The target is a MarR family protein from Roseobacteraceae, a member of a widespread group of bacterial transcriptional regulators. Its binding site is mostly helical, with nonpolar side chains interspersed with charged ones.

Target sequence: MANQTSTGISTTRAQKAVLVQLESQGNRITTLALRLGISKQATSKLVQDLEGKKLVTRVPDPDDSRASLIQFTDAGKAVVETTVLYFEGLELKLGAQIGREDLNLVKAKLKQVANIMDPHGF

The starting design is a three-helix minibinder of 66 residues: SPEREALFAGLDGLDAETPEEALEAVREARRAYRESRRRGEDPERPETFLFFAILGFFLELAERNQ

Predicted structure:
């Protein structure tokens, strides 16, 4: 029952936060730490874990070859792409079974109900 | 990227094991959806991801009543 929605690769919320911040050219750990609002040491640990899962890698910074950039591997890019396709497939399956107009109504009503239950998130 | 933030929040919502975890994911997905709209970006994918986070939240609530 763990996160088995599509890829089989499990990541924590903190690890996902790193993946959210990665740009196509890669980022230094110091930049990631600043954006995440956590220590450089905590960021380095998250990156090391993600490297162990083969989702990210280090490459030389073209502006300073003594520094490294953290970037997605091909496997990391594939995880993101597969997750997008998983959600798009779910939505298409729902639309096919209950109709596009009814699905749109459900989506609208669920947003309204969620807003009533958690007004602080607004 | 707001799209990627919403994507992972949507996944967190469906993966949540408690309503509280799922609600955090809904909040994250909603912030990302709002940011995408503020930037003038196409909100279709963030809206989809938000929908599934909300669905995850209600599924967890339903299970708690068991």
């Amino acid at each position: 029952m763990a996160n088995q929605t599509s890829t089989g690769i499990s990541t924590t919320r903190a690890q996902k936060a790193v993946l959210v911040q990665l740009e196509s050219q890669g980022n230094r750990i110091t930049t990631l730490a600043l954006r995440l609002g956590i220590s450089k040491q905590a960021t380095s640990k998250l990156v090391q874990d993600l490297e162990g899962k083969k989702l990210v890698t280090r490459v030389p910074d073209p502006d300073d070859s003594r520094a490294s950039l953290i970037q997605f591997t091909d496997a990391g890019k594939a995880v993101v792409e597969t997750t997008v396709l998983y959600f798009e497939g779910l939505e298409l399956k729902l639309g096919a079974q209950i109709g596009r107009e009814d699905l749109n109504l459900v989506k609208a009503k669920l947003k309204q109900v969620a807003n009533i239950m958690d007004p602080h998130g607004f | 990227s707001p799209e990627r933030e919403a994507l992972f929040a949507g996944l967190d919502g469906l993966d949540a094991e408690t309503p509280e975890e799922a609600l955090e994911a809904v909040r994250e997905a909603r912030r990302a959806y709002r940011e995408s709209r503020r930037r003038g970006e196409d909100p279709e994918r963030p809206e989809t991801f938000l929908f599934f986070a909300i669905l995850g939240f209600f599924l967890e609530l339903a299970e708690r009543n068991q």

All structures and binding outcomes here are computed, not measured. Each variant is built on the running best, initially the starting design, and mutated positions always belong to the binder.

## Variant 1: R45->N + I54->T

In helix 3, R45 touches target V84 and forms a salt bridge with E88, while I54 rests against target L110, K111 and A114. The mutations render the binder far less potent in prediction. No reliable binding mode emerges. Losing an ion pair and making a nonpolar contact more polar could both contribute.

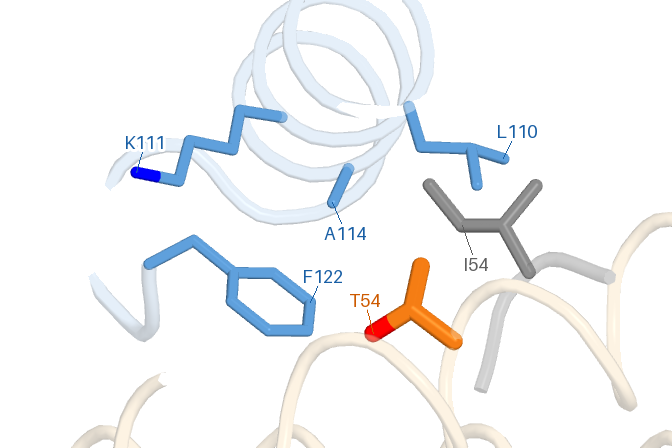
I54->T near target L110, K111, A114 and F122, with the old side chain gray, the new one orange and target residues blue. Only one of the repeated predictions is pictured each time, with dashes for its possible hydrogen bonds; the description keeps to bonds found in a majority of the models.

## Variant 2: D12->K + E47->R

D12 in helix 1 forms salt bridges with target R13 and K16, and E47 in helix 3 with target K111. This variant is logged as likely looser than the running best. Neither new residue holds a contact, presumably because each brings positive charge to a positive patch. Binder E21 replaces E28 as a partner of target R13.

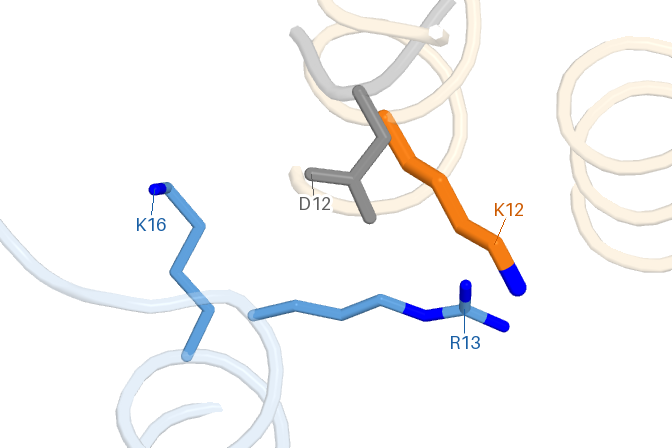
D12->K beside target R13 and K16.

## Variant 3: L11->K + L23->F

L11 in helix 1 lies against target T5 and F87, and L23 in helix 2 against target D118. If these mutations go ahead, the running best is expected to remain by far the better binder. The variant cannot be placed reliably. A charge beside the target's F87 ring is a plausible cause, though added bulk at position 23 may also matter.

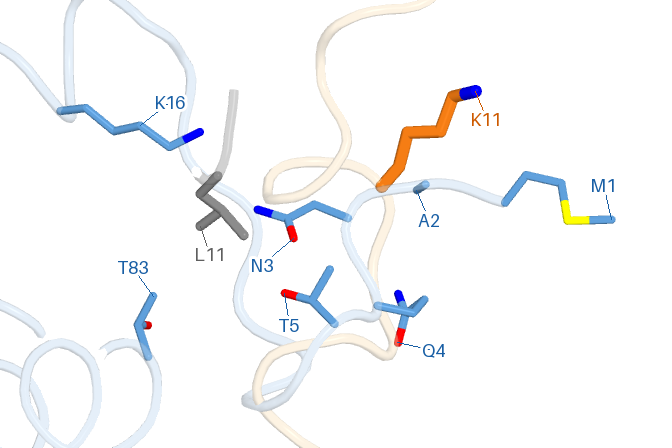
L11->K overlaid on the earlier pose, near target T5, K16 and T83.

## Variant 4: F49->Q + F51->N

Both rings belong to helix 3: F49 meets target F87, and F51 sits among target L94, L103, K107 and L110. The predicted direction for binding is sharply downward. No dependable complex forms in the model, probably because polar amides are poor substitutes for rings on such a greasy surface.

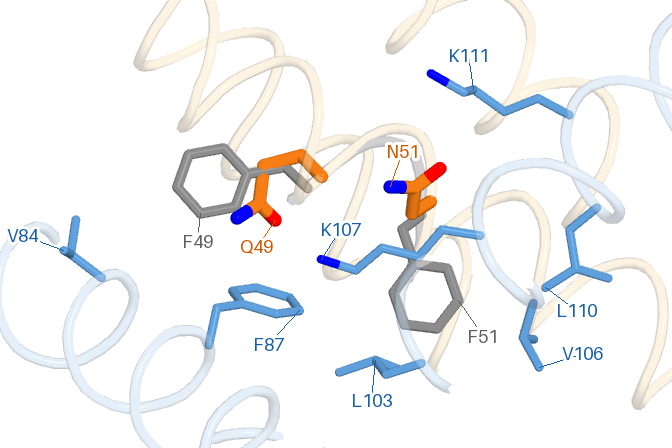
F49->Q + F51->N near target F87, L103, K107 and L110.

## Variant 5: D15->E + T48->R

D15 in helix 1 grazes target N3 and T5, and T48 in helix 3 hydrogen-bonds to target E91. The binder carrying these mutations is predicted to outperform the running best, and both are carried forward.

R48 lies along target F87 and forms salt bridges with E88 and E91. Binder E15 touches target Q4 and pairs with K16. Longer side chains appear to bring complementary charges within reach, but their shares of the gain cannot be separated.

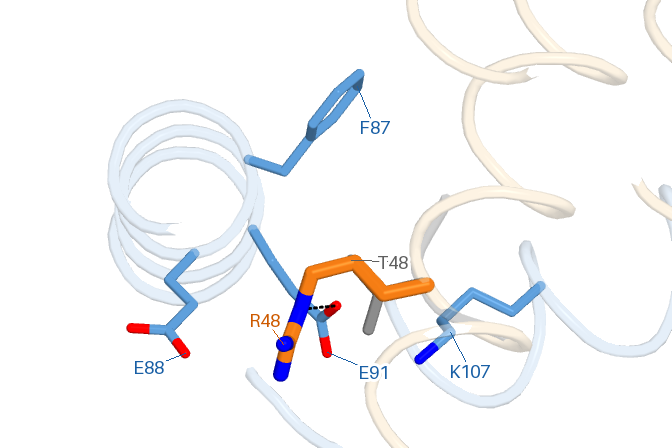
T48->R with target F87, E88, E91 and K107.

## Variant 6: G10->Y + F49->L

G10 in helix 1 only brushes target F87, the ring that binder F49 leans on. Prediction places this variant far below the running best, and its position on the target is uncertain. Tyrosine may crowd the space glycine leaves open, while leucine gives up a contact between aromatic rings.

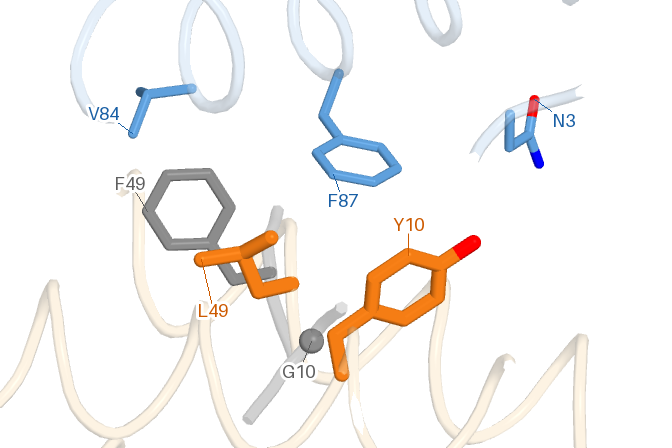
G10->Y + F49->L near target N3, V84 and F87.

## Variant 7: G10->T + F51->W

G10 skims target F87, and F51 currently contacts target L94, K107 and L110. The pair makes modelled binding far weaker. T10 now presses on target F87, while W51 trades target L94 for L103 and V106. These contacts do not readily explain the drop, a reminder that touching more residues need not mean fitting better.

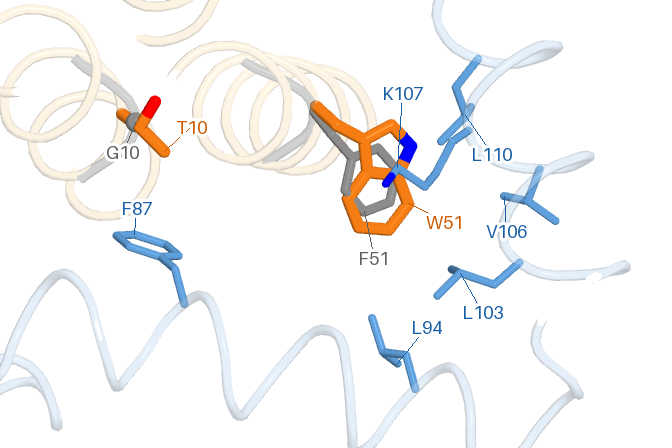
G10->T + F51->W with target F87, L94, L103, V106, K107 and L110.

## Variant 8: L11->Y + E47->R

In the running best, L11 touches target K16 and F87, and E47 pairs with target K111. The verdict is a binder predicted to be much looser, with no trustworthy placement. Arginine puts like charges together, and tyrosine may push a hydroxyl into a largely nonpolar spot.

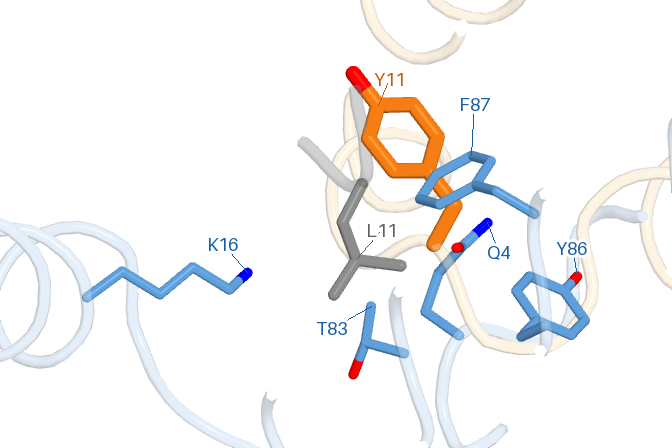
L11->Y overlaid on the earlier pose, near target K16, T83, Y86 and F87.

## Variant 9: R48->F + F52->V

R48 bridges target E88 and E91, while F52, a helical turn away, nestles among target F87, L90, E91 and L94. With these mutations made, the running best is expected to win by a wide margin.

F48 takes over the patch that F52 occupied, and V52 reaches only target F87. The salt bridges from position 48 vanish, and binder E44 sits close to the like-charged target E91. Covering the nonpolar patch apparently cannot make up for poorer charge pairing and a smaller residue at 52.

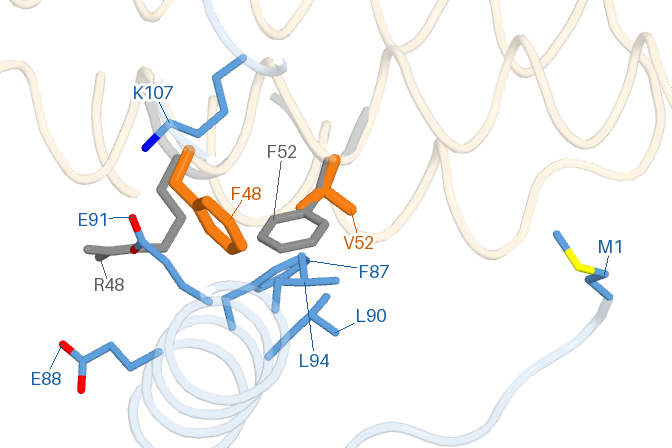
R48->F + F52->V with target F87, E88, L90, E91 and L94.

## Variant 10: A32->G + F49->Y

A32 in helix 2 has no lasting contact with the target, and F49 rests on target F87. Predicted binding moves upward, making this variant the running best.

Y49 keeps the ring contact, and G32 stays out of the interface. Elsewhere, binder S1 and R4 gain hydrogen bonds to the backbone of target V20, and binder F51 regains target L103. A subtle reseating is possible, but contacts at the mutated positions do not explain the gain.

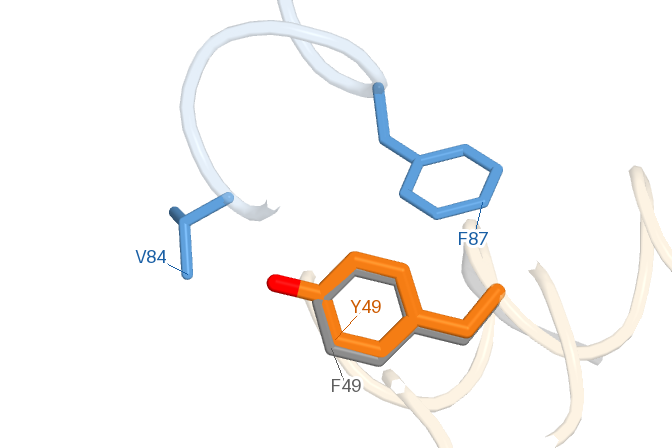
F49->Y beside target V84 and F87.

## Variant 11: R30->F + R48->F

R30 in helix 2 lies against target F122. R48 contacts target F87 and E88 and forms a salt bridge with E91. A binder carrying both phenylalanines is predicted to fall far short of the running best, and it finds no convincing pose. As in variant 9, losing the positive charge opposite the target's glutamates may be costly.

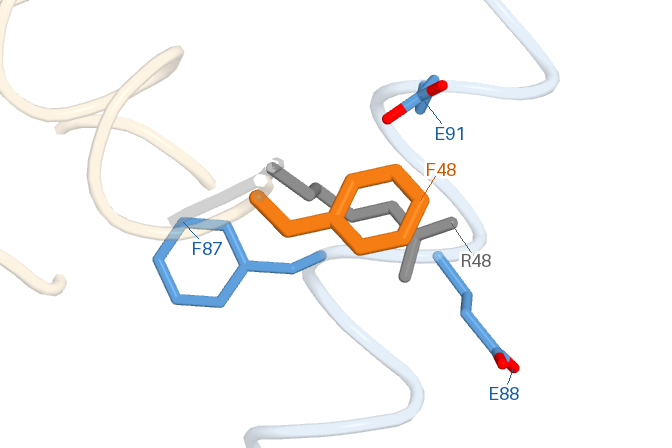
R48->F overlaid on the earlier pose, with target F87, E88 and E91.

## Variant 12: E15->I + E21->R

E15 now only grazes the target's N-terminal residues and K16, while E21 in helix 2 brushes target R13. The computed ranking puts the variant far below the running best, with its binding mode unresolved. Such light contacts hardly account for this, but removing negative charge near two basic target residues might.

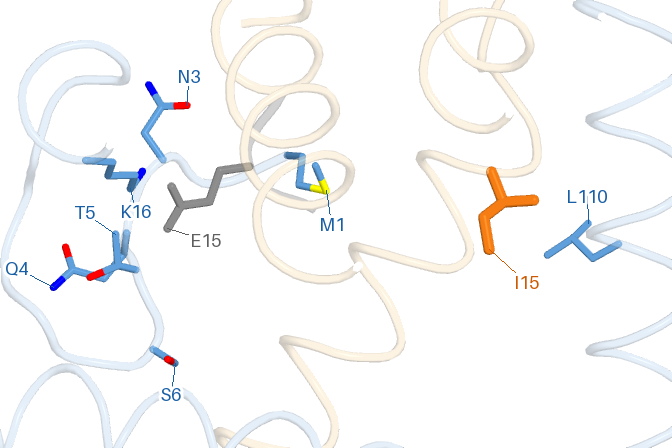
E15->I overlaid on the earlier pose, near target M1, N3, Q4, T5 and K16.

## Variant 13: E5->Q + F57->W

E5 in helix 1 contacts target V20, and F57 in helix 3 scarcely reaches target M117. The mutations are predicted to render the binder more potent, and both join the running best.

W57 spreads over target A114, M117 and D118, whereas Q5 only skims target V20, and binder E28 loses its salt bridge to target R13. The larger ring is a plausible source of the gain, although it is not tested alone.

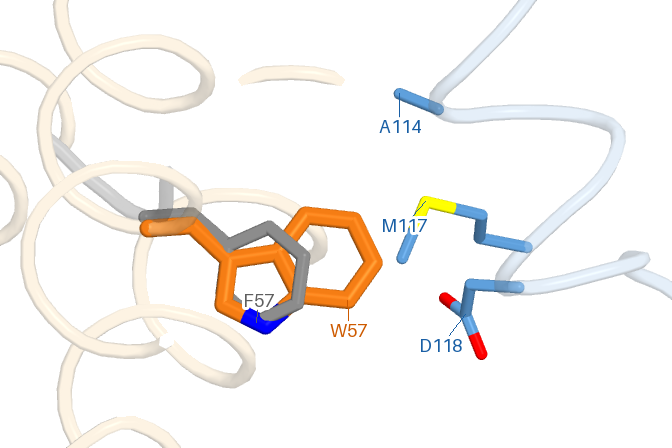
F57->W with target A114, M117 and D118.

## Variant 14: L11->F + E17->K

L11 touches target T5 and F87, and E17, in a loop, touches target M1. This variant goes down as likely on par with the running best, which is retained. F11 meets target Y86 and F87, K17 loses contact, and binder E28 again pairs with target R13. Position 11 seems able to hold a ring, so size alone probably does not explain variant 8.

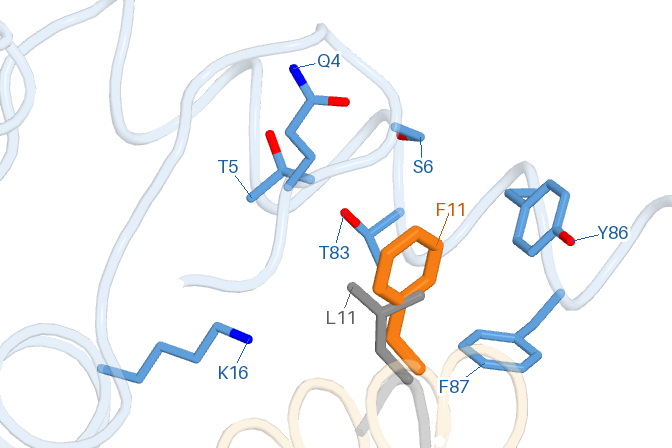
L11->F near target T5, K16, T83, Y86 and F87.

## Variant 15: F8->W + E17->P

F8 in helix 1 fits against target K16, L19 and V20, and E17 touches target M1. Should both mutations be made, the running best is expected to bind far better. The binder shifts, neither new residue keeps a contact, and binder S1 and R4 lose hydrogen bonds to the target backbone around L19 and V20. Tryptophan may be too large here, or proline may distort the loop.

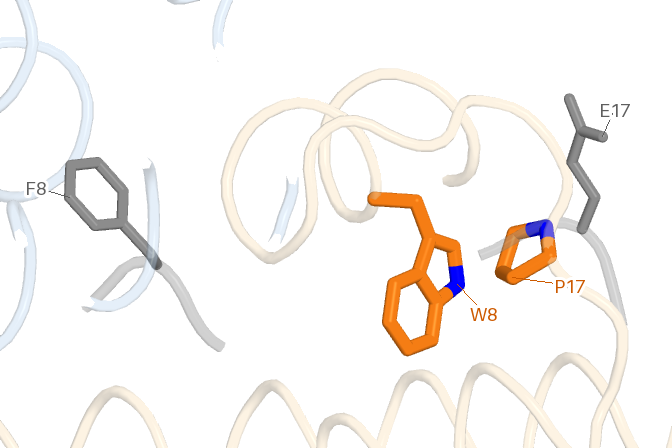
F8->W + E17->P, with the old binder overlaid on the new pose and no target residue near enough to draw.

## Variant 16: S1->R + L11->V

At the binder's tip, S1 shares a backbone hydrogen bond with target V20, while L11 contacts target T5 and F87. Predicted binding moves in neither direction, so the running best stands. R1 lies against target V20 and Q21, and V11 keeps target F87. Position 11 again appears tolerant of a different nonpolar side chain.

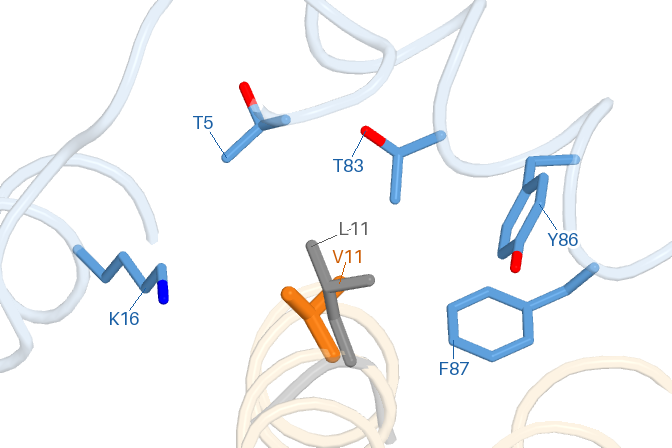
L11->V near target T5, K16, T83, Y86 and F87.

## Variant 17: R4->V + F51->M

R4 in helix 1 hydrogen-bonds to the backbone of target L19, V20 and L22 and leans on F72. F51 sits among target L94, L103, K107 and L110. Carrying these mutations, the binder greatly underperforms the running best in prediction and has no reliable placement. Valine's side chain cannot donate hydrogen bonds, and flexible methionine may fill the ring's space poorly.

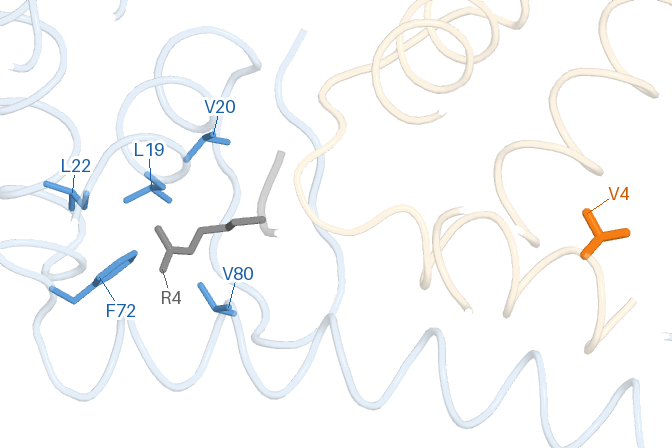
R4->V overlaid on the earlier pose, with target L19, V20, L22, F72 and V80.

## Variant 18: L7->I + L14->M

Both helix 1 leucines touch target F87, and L7 also meets target T83 and V84. Modelled binding places this variant below the running best. I7 loses target F87 while M14 keeps it. Binder F8 and L11 gain contacts, but F51 slips off target L94. Even conservative swaps may disturb packing when side-chain shape changes.

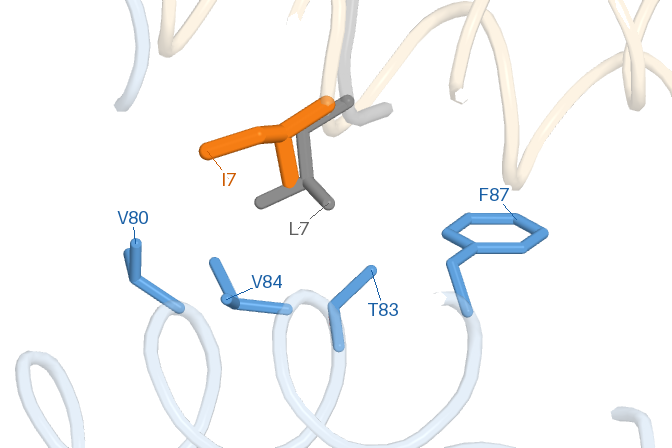
L7->I with target V80, T83, V84 and F87.

## Variant 19: F8->L + E47->D

F8 lies against target K16, L19 and V20, and E47 pairs with target K111. The mutations leave the binder with far lower predicted potency and no well-defined pose. Each keeps its nonpolar or acidic character but shortens the side chain, suggesting that reach matters at one or both positions.

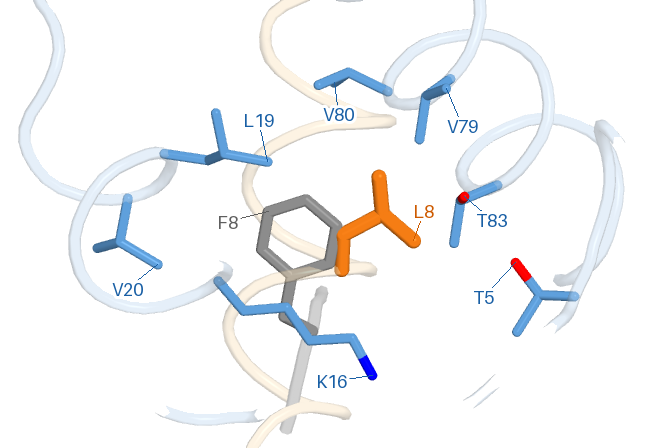
F8->L overlaid on the earlier pose, near target K16, L19, V20 and V80.

## The resulting design

The overall best is variant 13, which carries E5->Q + D15->E + A32->G + T48->R + F49->Y + F57->W. It is predicted to bind far better than the starting design, through a confidently modelled interface.

Final sequence: SPERQALFAGLDGLEAETPEEALEAVREARRGYRESRRRGEDPERPERYLFFAILGWFLELAERNQ

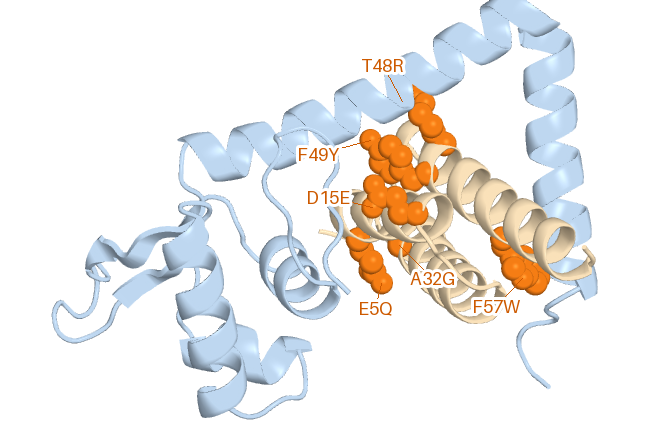
The final complex, with the target pale blue, the binder pale orange and side chains that differ from the start as orange spheres.

## What the predictions favor

Because mutations come in pairs, preferences at single positions are inferences. The predictions favor a nonpolar face built from binder helices 1 and 3. L7, L11, L14, Y49 and F52 surround target F87, with an aromatic ring preferred at 49. Phenylalanine suits binder positions 8 and 51, while I54, W57 and F58 cover the target helix from L110 to M117. Position 11 accepts leucine, valine or phenylalanine.

Around that face, the predictions favor matched polar partners: arginine at 4 for the target backbone near V20, arginine at 48 for target E91, glutamate at 47 for target K111, and acidic residues at 12 and 15 near target R13 and K16. They argue against reversing these charges, putting polar residues at 11, 51 or 54, enlarging G10, or resizing the rings at 8, 51 and 52.